# A minibinder interface with thioredoxin

The target was thioredoxin from Bacteroidota.

Target sequence: MKNILTLMLLLFTLGAAASNEEEKTMKATNITKQDFINKVMDYKSNPSEWKYKGDKPAIIDFYASWCGPCRMLAPILDEIAKEYDGKIYVYKVDTEAETELAQLFGIRSIPSILFVPMDGQPMMMQGALPKAELQQVIEEKLIN

Starting binder: NEIIKILKELLEEQQRLMREEMERRAEEHYEKHGSYHGYYYEIWEYVAVKVILIKMIEELEAQ

Predicted structure:
């Protein structure tokens, strides 16, 4: 009797703790070249025609850890990932670790932000944007 | 190998032409709007050419 009640109370408290961890803030996700191929575009198989593989629009931030403007953009992208959870994917690519992707996209200034709509061509923008302008691009070009 | 050398030269030239065209389009945007702000460009046509050339070089070098 009392042992069963004590066990059930422990299980409820453990469940509450697990629920708290499930409320973690969504964040921009680092992706590798293979992640890009699997989630975005398999350029190894058919490079001539852009064919987006994702089921939601995406933003991809090309960055490096030494880049000051990139570090200022990072928390803004984490806020965007949280606010648009379930509506877009927010990825980031470390250009020092993923040199092939950086070379393919001709990354010469960072940050560079690739906007990936469900339909149509991906679009590149160079430089960091204020949050309000990122939101405007998302609303007008990705979600509309 | 002569074919590989030619392909590497074409890759460098394509990258140069891509950069020149991107700069030209960015300047055209600046002339129209008074800033580079909000400039977006479609990129895949340029990436696709690079991927094709790189694959050809890699296949030849693996032989």
């Amino acid at each position: 009797m009392k042992n069963i009640l004590t066990l059930m109370l422990l299980l409820f408290t453990l469940g509450a703790a697990a629920s708290n961890e499930e409320e973690k803030t969504m964040k921009a996700t680092n992706i590798t070249k293979q992640d890009f191929i699997n989630k975005v575009m398999d350029y190894k198989s058919n490079p001539s025609e852009w064919k987006y593989k994702g089921d939601k629009p995406a933003i991809i931030d090309f960055y490096a850890s030494w880049c000051g403007p990139c570090r200022m953009l990072a928390p803004i992208l984490d806020e965007i990932a949280k606010e648009y959870d379930g509506k877009i994917y927010v990825y980031k690519v470390d250009t020092e670790a993923e040199t092939e992707l950086a070379q393919l996209f001709g990354i010469r200034s960072i940050p560079s932000i690739l906007f990936v709509p469900m339909d149509g061509q991906p679009m590149m923008m160079q430089g960091a944007l204020p949050k309000a302008e990122l939101q405007q691009v998302i609303e007008e070009k990705l979600i509309n | 190998n002569e074919i590989i050398k030619i392909l590497k030269e074409l890759l460098e030239e394509q990258q140069r032409l891509m950069r020149e065209e991107m700069e030209r389009r960015a300047e055209e945007h600046y002339e129209k709007h008074g800033s580079y702000h909000g400039y977006y460009y479609e990129i895949w046509e340029y990436v696709a050419v690079k991927v094709i050339l790189i694959k050809m070089i890699e296949e030849l070098e693996a032989q």

All structures and binding effects described here were predicted by computation, and none was measured.

## The strand and the second helix

The first design made the edits Y40V/V51A in the starting binder, which served as the reference until a better design replaced it. Y40, on the binder's strand, had lain against target F115, M123, M125 and V137, and V51, on its second helix, against target Y43, P47 and L104. Predicted binding held about steady, and neither edit was kept. The smaller side chains no longer reached target V137 and L104, losses that new contacts elsewhere may have offset.

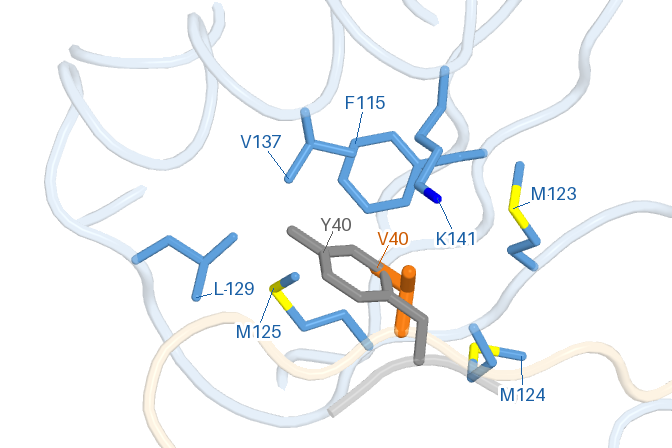
Y40V is shown with the old side chain in gray, the new one in orange, and target residues including F115, M123, M125 and V137 in blue. Throughout, dashed lines are the polar contacts of just the one model drawn; the description keeps to bonds found in a majority of the models.

W44E replaced a second-helix tryptophan that nestled among target M41, Y43, P47, W50, F105 and P122 and hydrogen-bonded to the P47 backbone. The edit was predicted to make binding far weaker and was discarded. No reliable bound arrangement emerged, probably because a short, charged side chain suited this largely nonpolar pocket poorly.

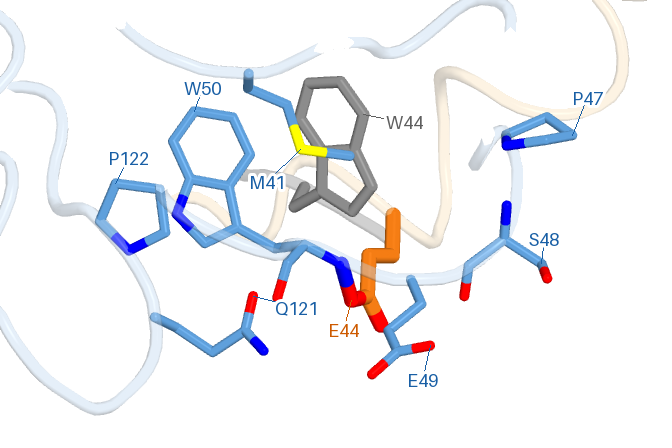
W44E is shown among target M41, P47, W50 and P122.

I43P altered the start of that helix, where isoleucine touched target F105 and M124 and made a backbone hydrogen bond with target P122. When it was introduced, modelled binding improved, and this design became the reference. Proline gave up the hydrogen bond but kept both nonpolar contacts and added target L114. Its ring often suits a helix's first turn and may have stiffened this junction.

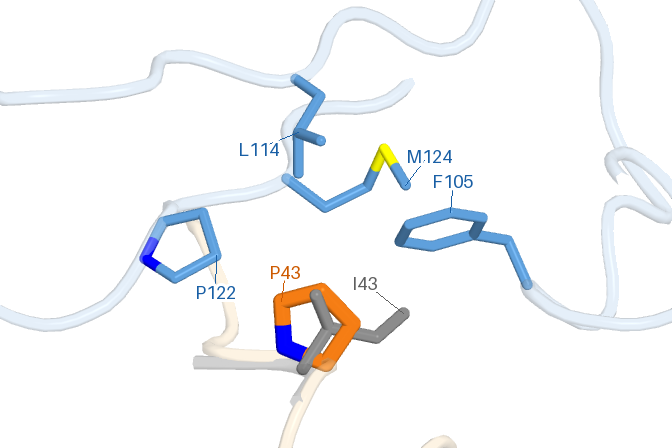
I43P is shown with target F105, L114, P122 and M124.

Farther along the helix, I52K changed a residue resting on target P47. Carrying it, the binder formed a predicted interaction that roughly matched that of the reference, which stayed in place. Lysine still touched P47, its hydrocarbon stem presumably standing in for isoleucine.

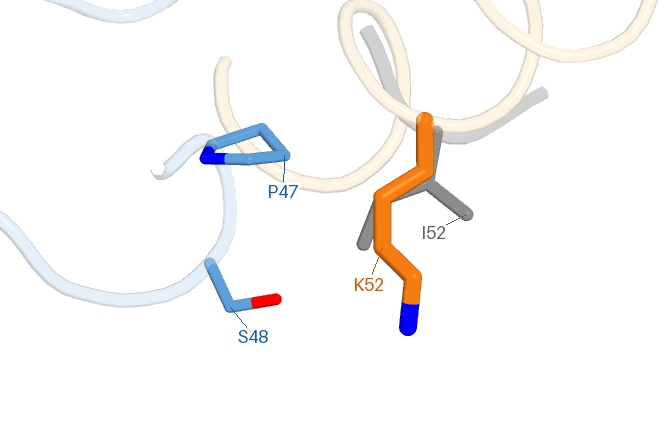
I52K is shown beside target P47 and S48.

## Around the loop-to-helix junction

Q15H/W44E paired an edit in the first helix, where Q15 had no lasting target contact, with replacement of the tryptophan lodged by target W50 and F105. Set against the reference, this design was computed to bind far more weakly and was dropped. It could not be placed reliably on the target, and the earlier result pointed to W44E as the likely cause.

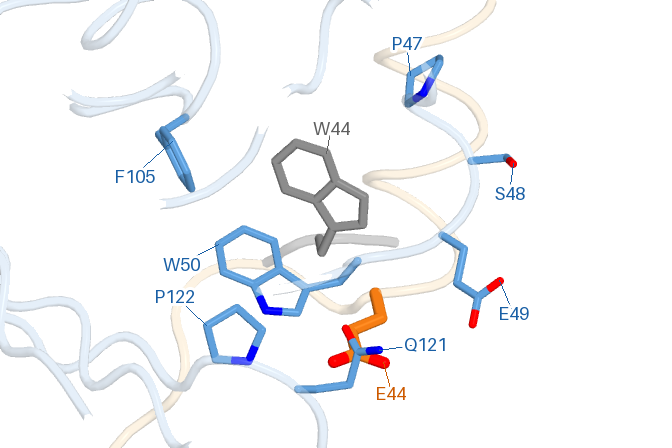
W44E is overlaid on the earlier design's pose near target P47, W50, F105 and P122.

E42N changed the binder's loop between strand and helix, where glutamate leaned on target Q121. Predicted binding fell, so glutamate stayed. Asparagine kept the contact and even added a hydrogen bond to Q121, so the contacts did not explain the decline.

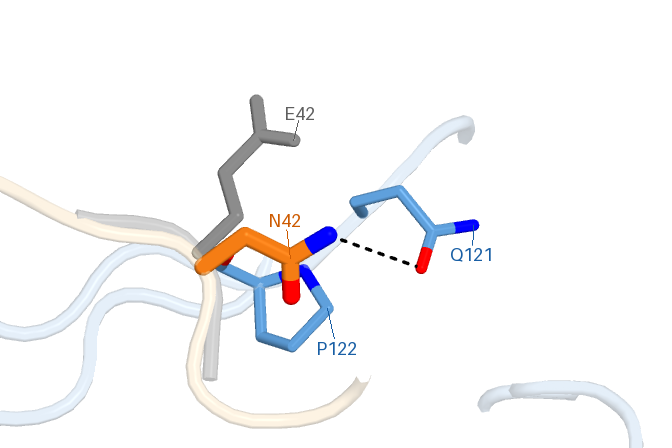
E42N is shown beside target Q121 and P122.

W44E was next made alone in the proline-bearing reference, removing the ring that bonded to the target's P47 backbone. It rendered the binder far weaker in the prediction and was not kept. Again no dependable complex emerged, indicating that this edit could cause the large loss without Q15H.

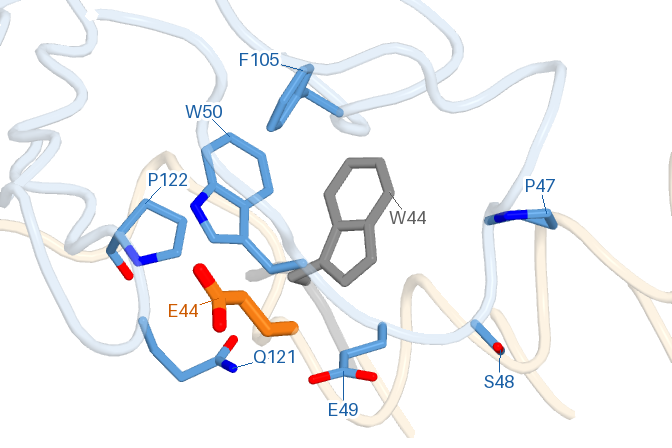
W44E is superimposed on the earlier design's pose with target P47, W50, F105 and P122.

## The strand pairing and the helix face

Y39A/Y41F edited the binder's strand. Y39 only grazed target M124 and M125, while Y41 lay against M124 and paired with its backbone. When both edits were introduced, computed binding improved, giving a new reference. A39 remained marginal, F41 kept the backbone bond but lost the packing, and binder M18 now met target F105 and G106. Trimming the strand may have let the binder settle differently, though neither edit could be credited alone.

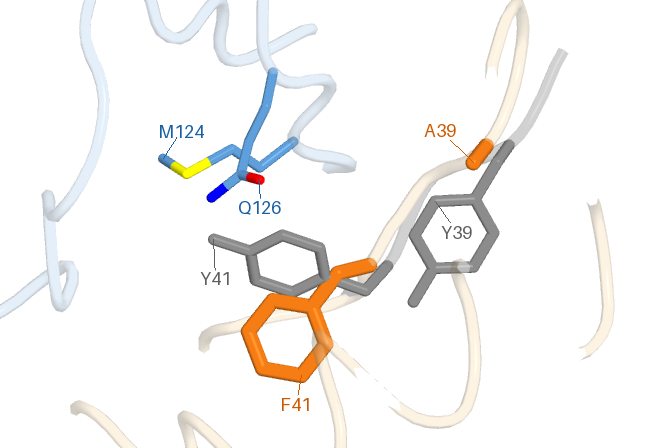
Y39A/Y41F is shown with target M124 and Q126.

V47R/K50R placed arginines on the second helix. V47 had sat against target L104 and F105, while K50 touched L104 and hydrogen-bonded to the backbone of target Q103 and L104. With these edits, the predicted interaction was far weaker than that of the reference, and the pair was rejected. No credible binding position was found. Burying a long, charged side chain in valine's nonpolar site seemed the likelier problem, but the edits were not separated.

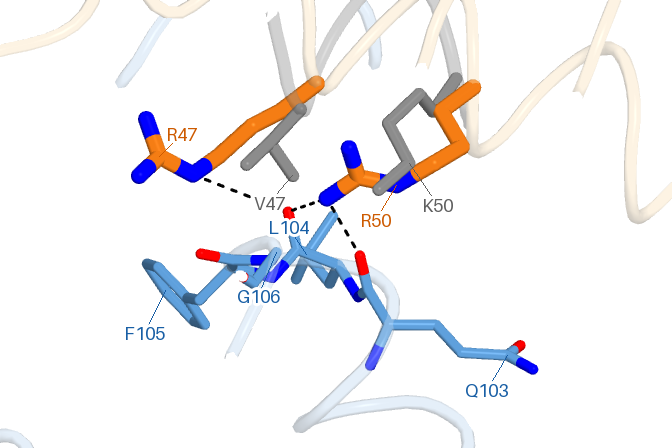
V47R/K50R is shown against target Q103, L104, F105 and G106.

Y40M replaced the strand tyrosine, which by now touched only target M123 and M125. Compared with the reference, this design had superior predicted binding and took its place. Methionine also reached target F115 and V137. Nearby, binder G38 paired with the backbone of target Q126, and binder H37 touched target G127 and bonded to the A128 backbone, although some contacts elsewhere lapsed. A flexible nonpolar chain, longer than valine and slimmer than tyrosine, probably filled the patch while letting the strands align.

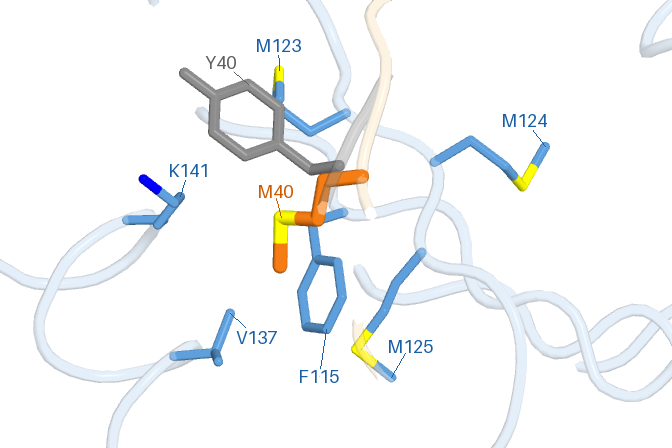
Y40M is shown among target F115, M123, M125 and V137.

W44E was tried in this new setting, where tryptophan still occupied the pocket around target Y43, W50 and F105. Modelled binding dropped, though less steeply than before, and tryptophan was retained. Glutamate touched target W50, Q121 and P122 but lost the rest of the pocket. The extended strand pairing may have held the binder in place without making up for the ring.

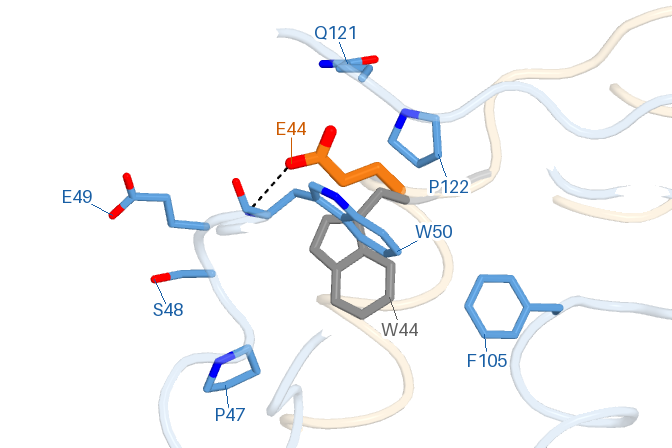
W44E is shown with target P47, W50, Q121 and P122.

A39V enlarged a strand residue whose backbone now hydrogen-bonded with target Q126. The edit was predicted to leave the binder weaker than the reference and was set aside. Valine lost that bond and merely brushed target M124, M125 and Q126, while binder H37 left target G127. The extra bulk plausibly hindered the close approach of the backbones.

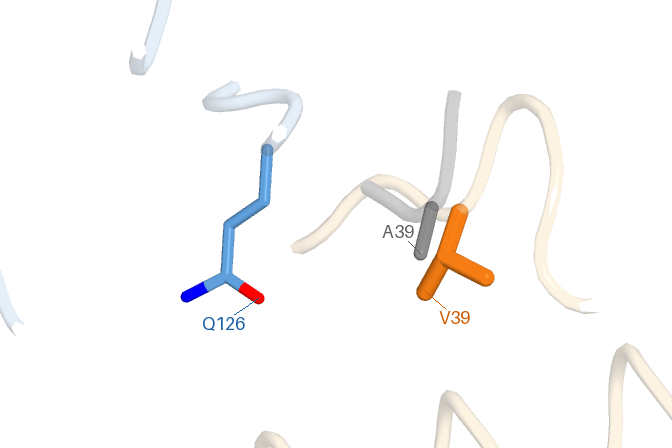
A39V is shown beside target Q126.

## The flanks of the interface

I52K/K55N changed second-helix residues that respectively touched target P47 and bonded to the backbone of target K44. When the pair was introduced, predicted binding was essentially unchanged, and the reference stood. K52 added a hydrogen bond to target S48, N55 preserved the backbone bond, and binder E58 formed a salt bridge with target K44. Such polar contacts may have gained little because they competed with water.

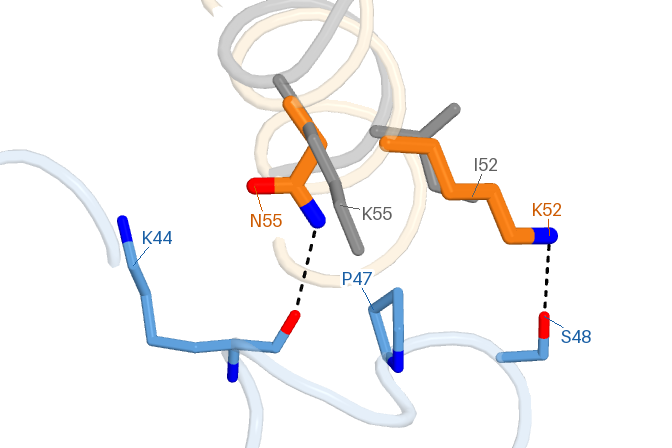
I52K/K55N is shown with target K44, P47 and S48.

A48K lengthened a residue of the same helix that rested on target S48. Carrying it, the binder about matched the reference in computed binding, and the edit was not adopted. Lysine bonded to the S48 backbone, but binder W44 lost its bond to target P47 and its contact with target F105, so gains and losses may have cancelled.

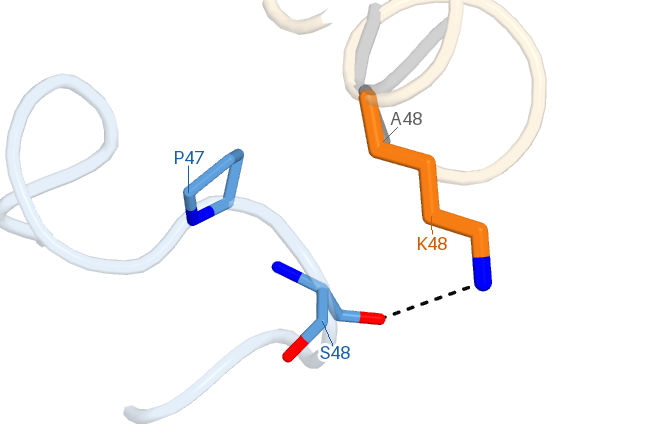
A48K is shown beside target P47 and S48.

H29Y/A39F changed a first-helix histidine with no persistent target contact and the strand alanine paired with target Q126. Against the reference, predicted binding was inferior, and both edits were dropped. Y29 made no stable contact either, while binder F39 and G38 both lacked the backbone bonds to Q126. The resemblance to A39V suggested that bulk at position 39 was responsible, although H29Y was never tested alone.

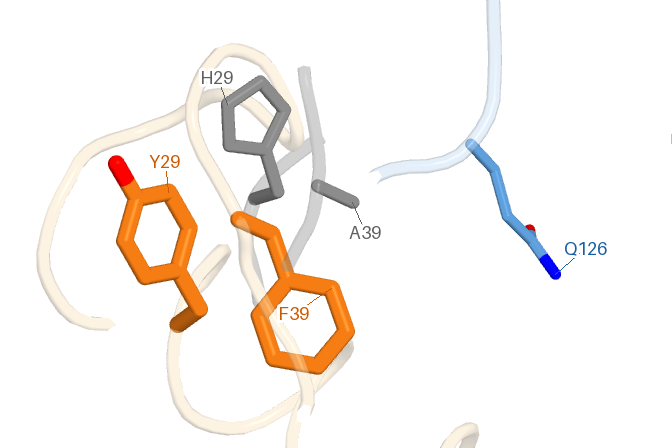
H29Y/A39F is shown with target Q126.

M22N/V51W altered a first-helix methionine that skimmed target G106 and the second-helix valine seated among target Y43, P47 and L104. Modelled binding fell sharply, and the reference was retained. W51 kept those neighbours, added target K44 and bonded to the Y43 backbone, while N22 only grazed target Q126. Across the interface, binder H37 shifted from target G127 and A128 to L129 and E133. The large ring may have tilted the binder, but M22N could also have contributed.

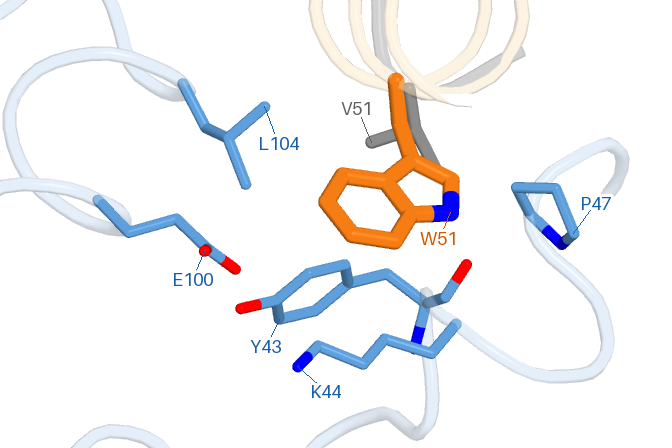
V51W is shown among target Y43, K44, P47 and L104.

E42N was tested again, with the loop glutamate now lying against target M123. It was predicted to weaken binding and was not kept. Asparagine held that contact and bonded to target Q121, while binder W44 lost its bond to target P47 and its contact with target F105. Since both E42N designs declined, glutamate's charge or its influence on loop shape may have mattered.

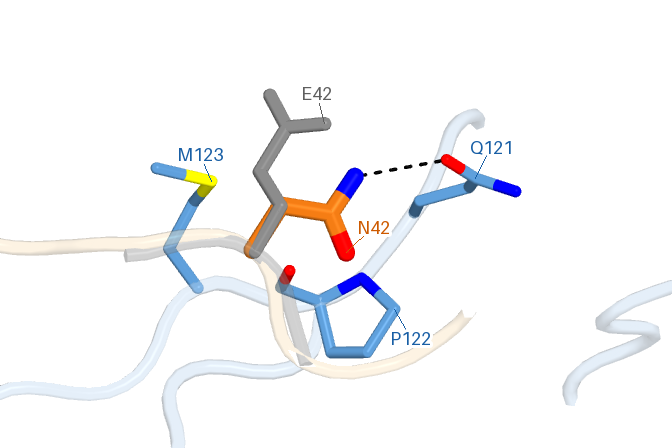
E42N is shown with target Q121, P122 and M123.

## The interface as a whole

The best design carried Y39A/Y40M/Y41F/I43P. It was predicted to bind far better than the starting binder, with a confidently modelled interface.

Final binder: NEIIKILKELLEEQQRLMREEMERRAEEHYEKHGSYHGAMFEPWEYVAVKVILIKMIEELEAQ

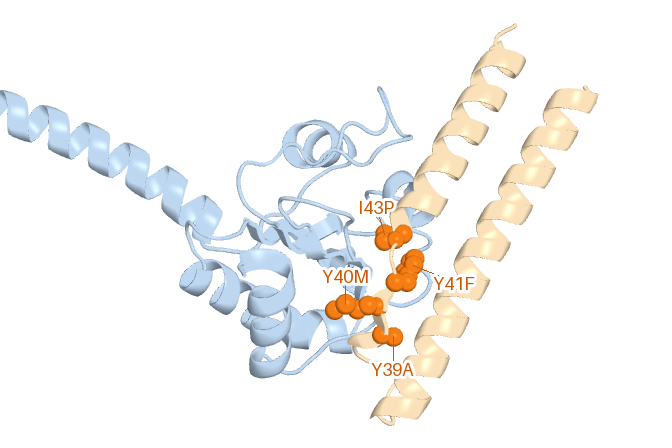
The final complex is shown with the target in pale blue, the binder in pale orange, and the side chains of Y39A/Y40M/Y41F/I43P as orange spheres.

The predictions favored a binder strand paired with the backbone of target M124 and Q126, with a small residue at position 39 and a flexible, nonpolar methionine at 40 reaching target F115 and V137. Phenylalanine at 41 was favored only in combination with A39. On the second helix, they favored proline at 43, tryptophan at 44 in the pocket around target W50 and F105, and retention of the compact valines at 47 and 51 and the backbone-bonding lysine at 50.

They disfavored glutamate at binder position 44, asparagine at 42 and added bulk at 39 and, on the evidence of paired edits only, V47R/K50R and M22N/V51W. Positions 48, 52 and 55 tolerated polar replacements, but extra hydrogen bonds in that region brought no clear predicted gain.